The target was a PARP-type domain-containing protein, possibly just one domain of it. Its binding site combined two loops with a patch of strand surface.

Target sequence: MAESSDRLYRAECAKSGRASCKKCGESIPRDSLRMAFMVQSPMCQGKVPHWYHFSCLWKVGHSIRQPGIEVDGFSELRWDDQQKVKKAAEAGGSHPPLPCCQLL

Starting design, a 90-residue helical minibinder: ESYRERLARYFKEVFLYEKREFLRLLKKYPDMDEDLKTEMTLALEGMLIQYMIVKNAKGGDVDLEEARAKFEEHAAKVEAHRAELLRLNQ

Predicted complex (target, then binder):
């Protein structure tokens, strides 16, 4: 049965400045809004977040139609961050899926 | 033994060492920073991918020096994150 850990996306304010964005390679500032694509890992049980700067996620071709359902942690975001995610999803989420680059 | 085979053996040995060190650190630091855990996991996965690419290479289809550079880049990330973990827990 699907639960929050089975969602393909996660959003949160960055807990540290130590994560690197998978699109651009630069660190994601602490406390900034960030988004992850959740990928099954051969190294552990469960999924590992591939973190992106909020803006960078949409540049790699991801499509999110209903952020409140598809994005783990969406309901826990500040209201203004929720609106940013909704607007970005509306702006970028209508194209056929592009292959996600599996960098690693 | 060919260069490809020596390179694959080198990658395997380094990967297994870094994986064992990471597992030891997970046990020693159960409250490890989640971003460091994630970044070390992803870097270890990158090392494993380059190992598999070189191990399974056929007829020179693979740029071995590019694979070596990528592997060593990932290993350097594991080592840098380990150093940061240790700094945060002193």
């Amino acid at each position: 049965m699907a639960e929050s850990s089975d969602r393909l996306y996660r959003a949160e304010c960055a807990k540290s400045g130590r994560a690197s964005c998978k699109k651009c390679g630069e660190s994601i500032p602490r406390d900034s809004l960030r988004m992850a694509f959740m990928v099954q890992s051969p190294m552990c049980q469960g999924k590992v977040p591939h973190w992106y700067h909020f803006s960078c996620l949409w540049k790699v071709g991801h499509s999110i139609r209903q952020p409140g359902i598809e994005v783990d942690g969406f309901s826990e975001l500040r209201w203004d961050d929720q609106q940013k995610v909704k607007k970005a999803a509306e702006a970028g989420g209508s194209h056929p899926p592009l292959p996600c680059c599996q960098l690693l | 033994e060919s260069y490809r085979e020596r390179l694959a053996r080198y990658f395997k040995e380094v990967f297994l060492y870094e994986k064992r060190e990471f597992l030891r650190l997970l046990k020693k630091y159960p409250d490890m920073d989640e971003d460091l855990k994630t970044e070390m996991t992803l870097a270890l996965e990158g090392m494993l991918i380059q190992y598999m690419i070189v191990k399974n290479a056929k007829g020179g289809d693979v740029d071995l020096e590019e694979a070596r550079a990528k592997f060593e880049e990932h290993a350097a990330k594991v080592e840098a994150h380990r150093a940061e973990l240790l700094r945060l827990n002193q």

One target loop presented Ser16, Arg18, Ala19, Ser20 and Lys22, and the other Ser41, Pro42 and Met43, while the strands supplied Arg34, Val48, Pro49 and His50. The binder met them mainly with helix 2.

Nothing here was measured; all structures and outcomes were predicted. Each mutant was compared with the parent sequence, meaning the best design up to that point.

## Mutant 1: Glu45Asp

Binder Glu45, in helix 2, hydrogen-bonded to target Ser41 and lay against Ser41, Pro42 and Met43. With Glu45Asp applied, binding was predicted to strengthen.

Asp45 kept the Ser41 and Pro42 contacts and hydrogen-bonded to the backbone of target Met43. Binder Leu48 also settled against target Pro42 and Met43, and binder Asp35 gained a bond to the target's Ser16 backbone. Being one carbon shorter probably placed the carboxylate better against the loop. The mutation was carried forward.

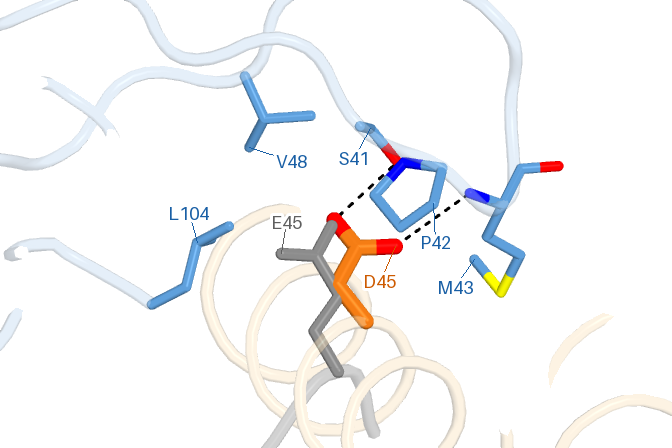
Glu45Asp, with the old side chain gray, the new one orange and target residues, including Ser41, Pro42 and Met43, blue. Throughout, dashed lines are the polar contacts of just the one model drawn; only those that persist from model to model count as bonds in the text.

## Mutant 2: Lys70Arg

Binder Lys70, in helix 3, had no lasting contact with the target. Lys70Arg was tried, and modelled binding held steady. Arginine preserved the charge and found no partner either, so lysine stayed.

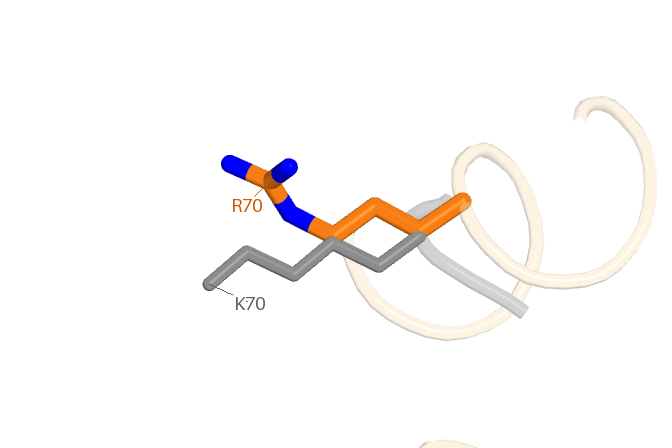
Lys70Arg, with no target residue near enough to draw.

## Mutant 3: Thr38Tyr

Binder Thr38, in helix 2, rested on target Pro49. The Thr38Tyr mutant's predicted binding was far weaker than the parent sequence's.

Tyrosine reached target Val48 as well as Pro49, but binder Asp35 lost its bond to the target's Ser16 backbone, and binder Ile49 left target Pro42. The ring may have shifted the helix in this background. Threonine was retained.

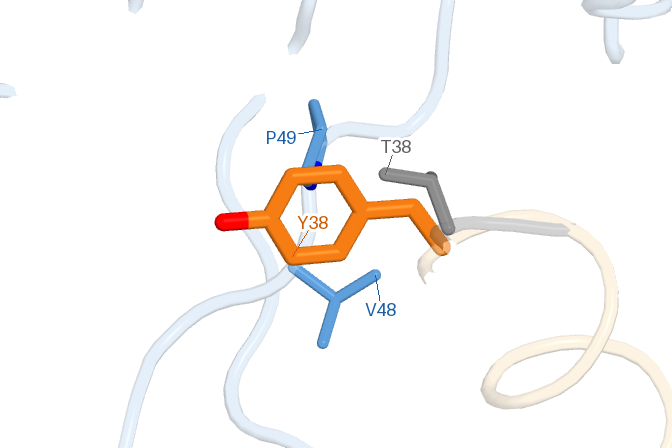
Thr38Tyr beside target Val48 and Pro49.

## Mutant 4: Asp45Ser

Binder Asp45 touched target Pro42 and hydrogen-bonded to Ser41 and the Met43 backbone. For Asp45Ser, the computed result was a large loss of binding.

Serine still reached target Ser41 and Pro42, but the backbone bond vanished. Binder Thr41 and Leu48 also lost target Met43, and binder Ile49 lost Pro42. Of the three residues tried here, only aspartate seemed to have the length and chemistry for both hydrogen bonds, and it stayed.

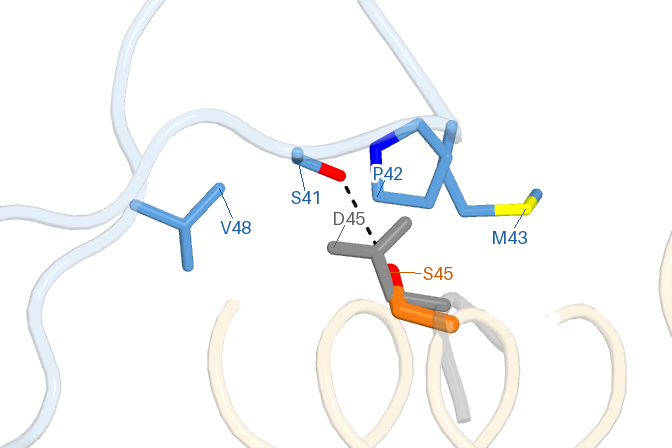
Asp45Ser with target Ser41, Pro42, Met43 and Val48.

## Mutant 5: Asp35Gln

Binder Asp35, early in helix 2, formed a salt bridge with target Arg34, hydrogen-bonded to the side chain and backbone of Ser16, and touched Arg18 and Ala19. When Asp35Gln was applied, predicted binding weakened sharply.

No reliable binding arrangement emerged, so new contacts could not be read. Glutamine is longer and neutral, and presumably could not sustain that network. It was dropped.

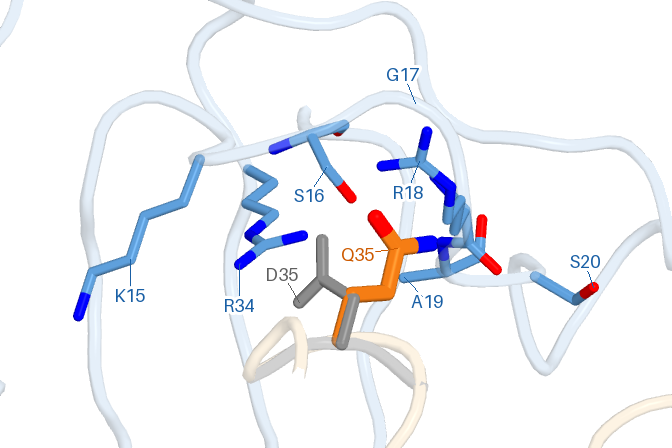
Asp35Gln laid onto the parent sequence's pose, near target Ser16, Arg18, Ala19 and Arg34.

## Mutant 6: Tyr17Arg

Binder Tyr17, in helix 1, made no consistent contact with the target. Tyr17Arg was tried, and modelled binding rose.

Arginine made none either, so the contacts did not explain the gain. The mutation joined Glu45Asp in the parent sequence.

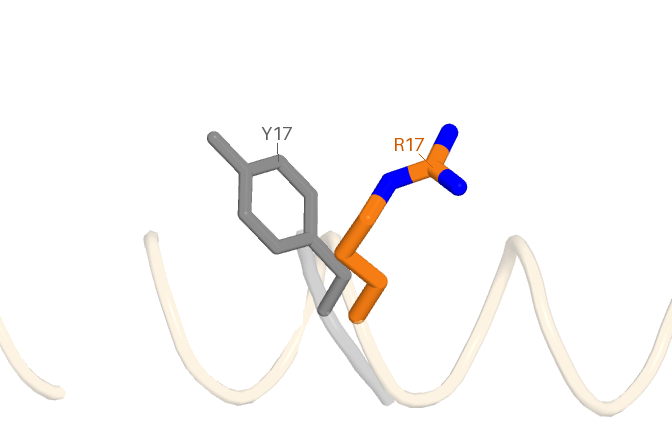
Tyr17Arg, with no target residue within drawing range.

## Mutant 7: Lys70Arg

Lys70Arg was tested again, now alongside binder Arg17, with Lys70 still lacking a target partner. This mutant's predicted binding was on par with the parent sequence's. Arginine again formed no persistent contact and was not kept.

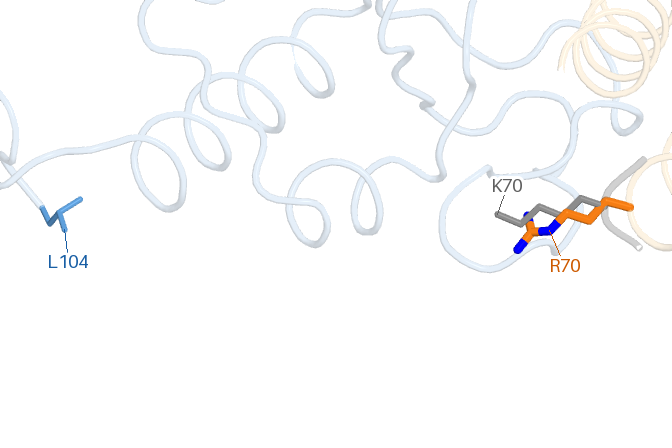
Lys70Arg with target Leu104.

## Mutant 8: Leu88Val

Binder Leu88, late in helix 3, leaned on target Arg18. For Leu88Val, computed binding came out level with the parent sequence's. The smaller valine only grazed Arg18, suggesting that this contact contributed little. Leucine remained.

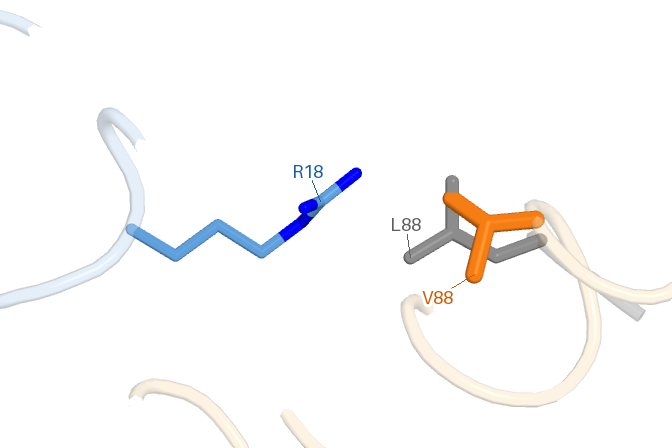
Leu88Val beside target Arg18.

## Mutant 9: Thr41Trp

Binder Thr41, in helix 2, sat against target Met43. With Thr41Trp applied, binding was expected to remain about the same.

Tryptophan touched target Met1, Met43, Cys44 and Val48 and hydrogen-bonded to Ser41, while binder Lys37 picked up target Met1. However, target Met43 lost its contact with binder Lys19 and its backbone bond to binder Asp45. Gains and losses may have cancelled, and the mutation was left out.

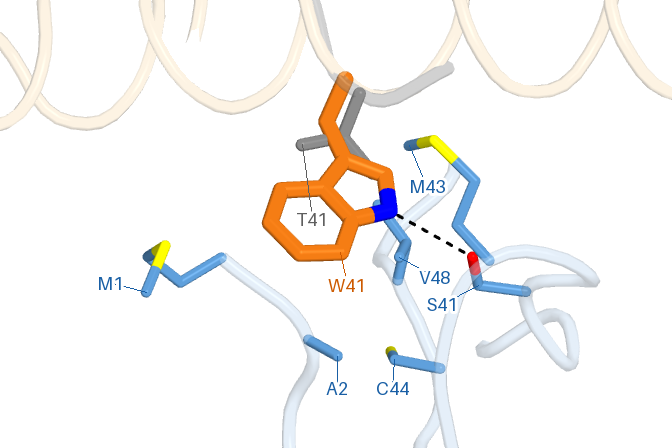
Thr41Trp among target Met1, Ser41, Met43, Cys44 and Val48.

## Mutant 10: Leu48Ile

Binder Leu48, in helix 2, covered target Pro42 and Met43. Leu48Ile was tried, and modelled binding hardly moved.

Isoleucine touched only Pro42, while binder Thr41 lost target Met43 and binder Ile49 lost target Pro42. This packing apparently had some slack. The parent sequence kept leucine.

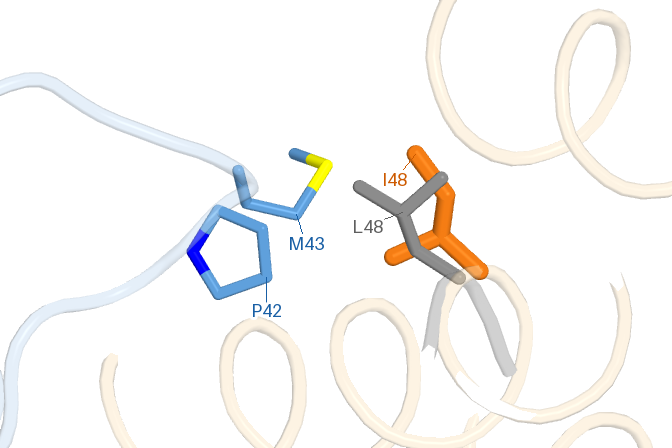
Leu48Ile next to target Pro42 and Met43.

## Mutant 11: Glu39Asp

Binder Glu39, in helix 2, touched target Ala19, hydrogen-bonded to the Ser20 backbone and formed a salt bridge with Lys22. The Glu39Asp mutant's predicted binding was weaker than the parent sequence's.

Aspartate preserved both polar interactions but lost Ala19, and binder Asp35 lost its bond to the target's Ser16 backbone. The shortening that helped at position 45 probably left too little reach here, so glutamate stayed.

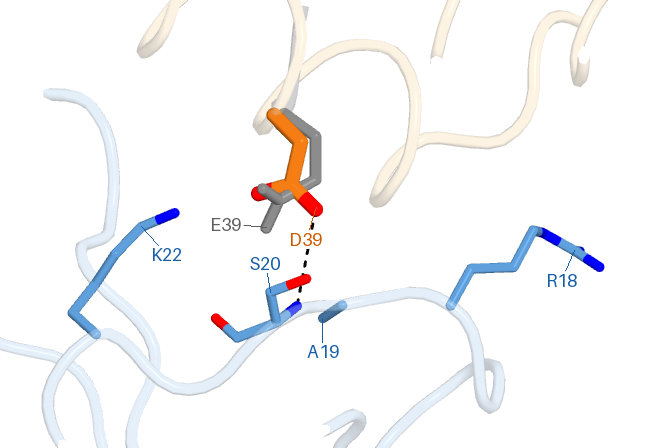
Glu39Asp with target Arg18, Ala19, Ser20 and Lys22.

## Mutant 12: Leu42Ile

Binder Leu42, in helix 2, lay on target Val48 and His50. For Leu42Ile, the computed result was a gain in binding over the parent sequence.

Isoleucine held both contacts and added target Lys22. It branches closer to the backbone than leucine, which may have better filled the space between the strand and the lysine's hydrocarbon stem. The mutation was carried forward.

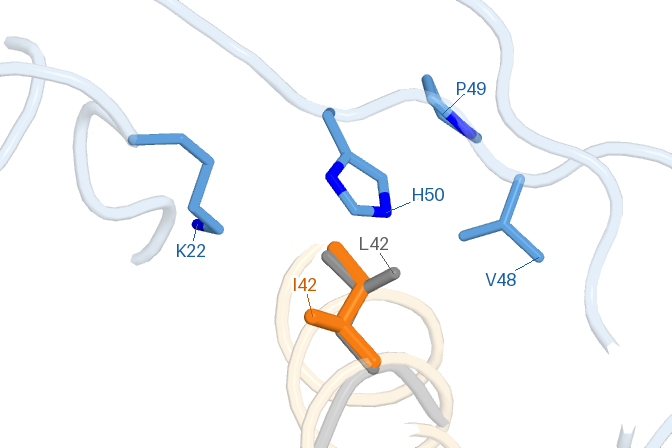
Leu42Ile amid target Lys22, Val48, Pro49 and His50.

## Mutant 13: Glu84Asn

Binder Glu84, in helix 3, formed a salt bridge with target Arg18. When Glu84Asn was applied, predicted binding was essentially unchanged.

Asparagine made no stable target contact. The bridge was perhaps dispensable because binder Asp33 also paired with Arg18. The mutation was not adopted.

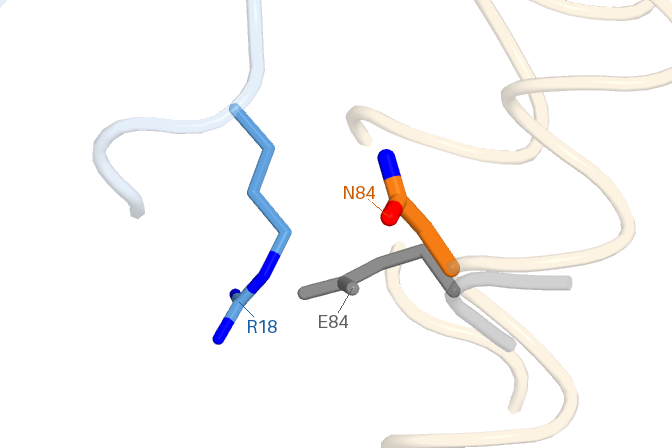
Glu84Asn near target Arg18.

## Mutant 14: His74Ile

Binder His74, in helix 3, had no regular target partner. His74Ile was tried, and modelled binding stayed level.

Isoleucine had no partner either. Target Met43 gained packing from binder Asp45 and lost it from binder Phe22, Thr41 and Leu48, with no evident net effect. Histidine was retained.

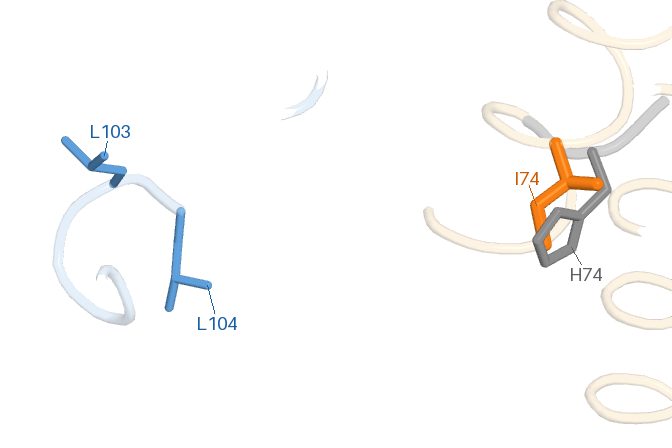
His74Ile with target Leu103 and Leu104.

## Mutant 15: Lys70Trp

Lys70Trp put a large aromatic ring in place of the binder's unengaged lysine. This mutant's predicted binding matched the parent sequence's. Like arginine, tryptophan found no lasting contact, suggesting that the position lay outside the interface. Lysine stayed.

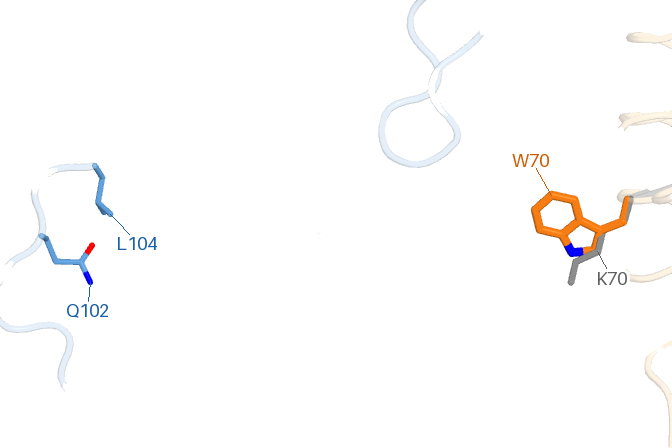
Lys70Trp with target Gln102 and Leu104.

## Mutant 16: Thr38Trp

Binder Thr38 still rested on target Pro49. For Thr38Trp, the computed binding result was parity with the parent sequence, which kept threonine.

Tryptophan touched target Val48 and Pro49, as tyrosine had, but without the losses elsewhere. Bulk alone therefore seemed unlikely to explain tyrosine's penalty. The parent sequence had since acquired Arg17 and Ile42, so ring type and background could not be separated.

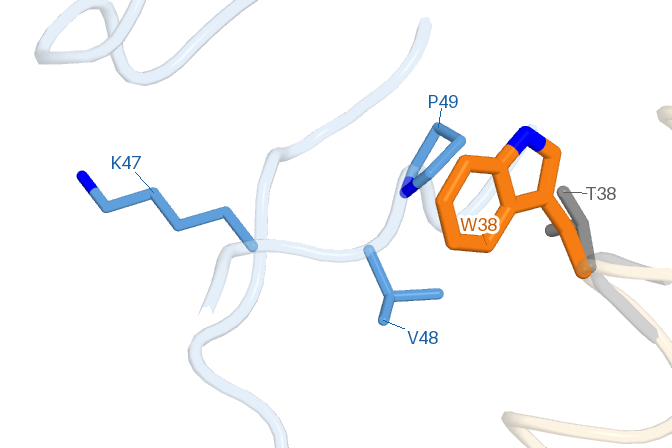
Thr38Trp beside target Lys47, Val48 and Pro49.

## Mutant 17: Met52Trp

Binder Met52, further along helix 2, only brushed target Pro42. With Met52Trp applied, binding was expected to stay much as it was.

Tryptophan made no sustained contact, and binder Thr41 and Leu48 lost target Met43, apparently at little cost. The mutation was set aside.

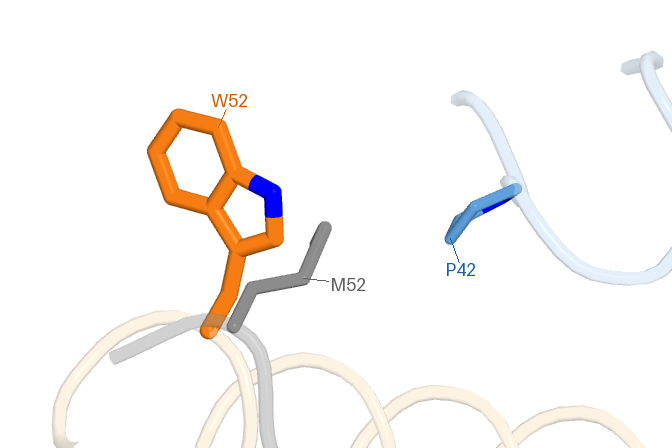
Met52Trp near target Pro42.

## Mutant 18: Glu39Leu

Binder Glu39 still engaged target Ala19, the Ser20 backbone and Lys22. Glu39Leu was tried, and modelled binding dropped steeply.

The mutant could not be placed on the target with confidence. Leucine's side chain can form neither a hydrogen bond nor a salt bridge, a likely reason why it cost more than aspartate had. Glutamate remained.

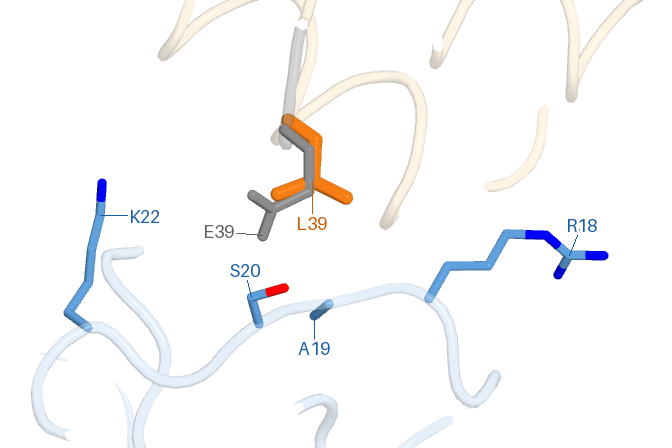
Glu39Leu with target Arg18, Ala19, Ser20 and Lys22.

## The resulting design

The best design combined Tyr17Arg + Leu42Ile + Glu45Asp. It was predicted to bind far better than the start, with a confidently modelled interface.

Final sequence: ESYRERLARYFKEVFLREKREFLRLLKKYPDMDEDLKTEMTIALDGMLIQYMIVKNAKGGDVDLEEARAKFEEHAAKVEAHRAELLRLNQ

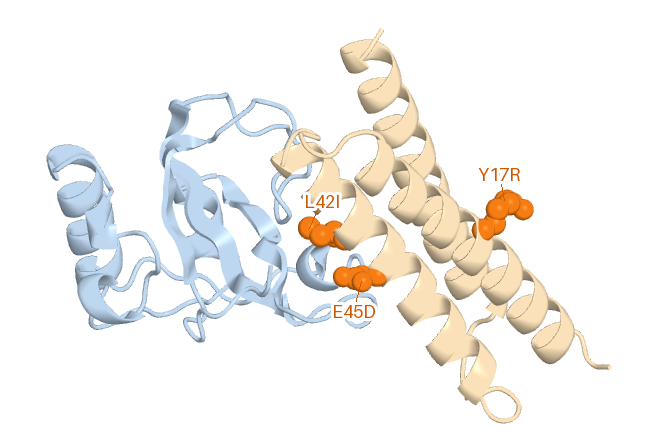
The whole final complex, with the target pale blue, the binder pale orange and side chains differing from the start as orange spheres.

## What this target wants from a binder

The predictions favored three acidic side chains on binder helix 2: Asp35 facing target Ser16 and Arg34, Glu39 reaching target Ala19, Ser20 and Lys22, and Asp45 bonding to target Ser41 and the Met43 backbone. Between the latter two, they preferred isoleucine at binder position 42, against target Lys22, Val48 and His50. Hydrophobic binder residues, including Phe15, Phe22, Leu44, Leu48 and Ile49, surrounded target Pro42 and Met43. Binder Arg17 was also favored, for no visible reason.

The changes to avoid, by these predictions, were neutralizing any of the three acids, using the shorter acid at 39 or the longer at 45, and placing tyrosine at 38. Tryptophan at 38, 41 or 52 brought no predicted benefit, nor did any tested mutation in helix 3.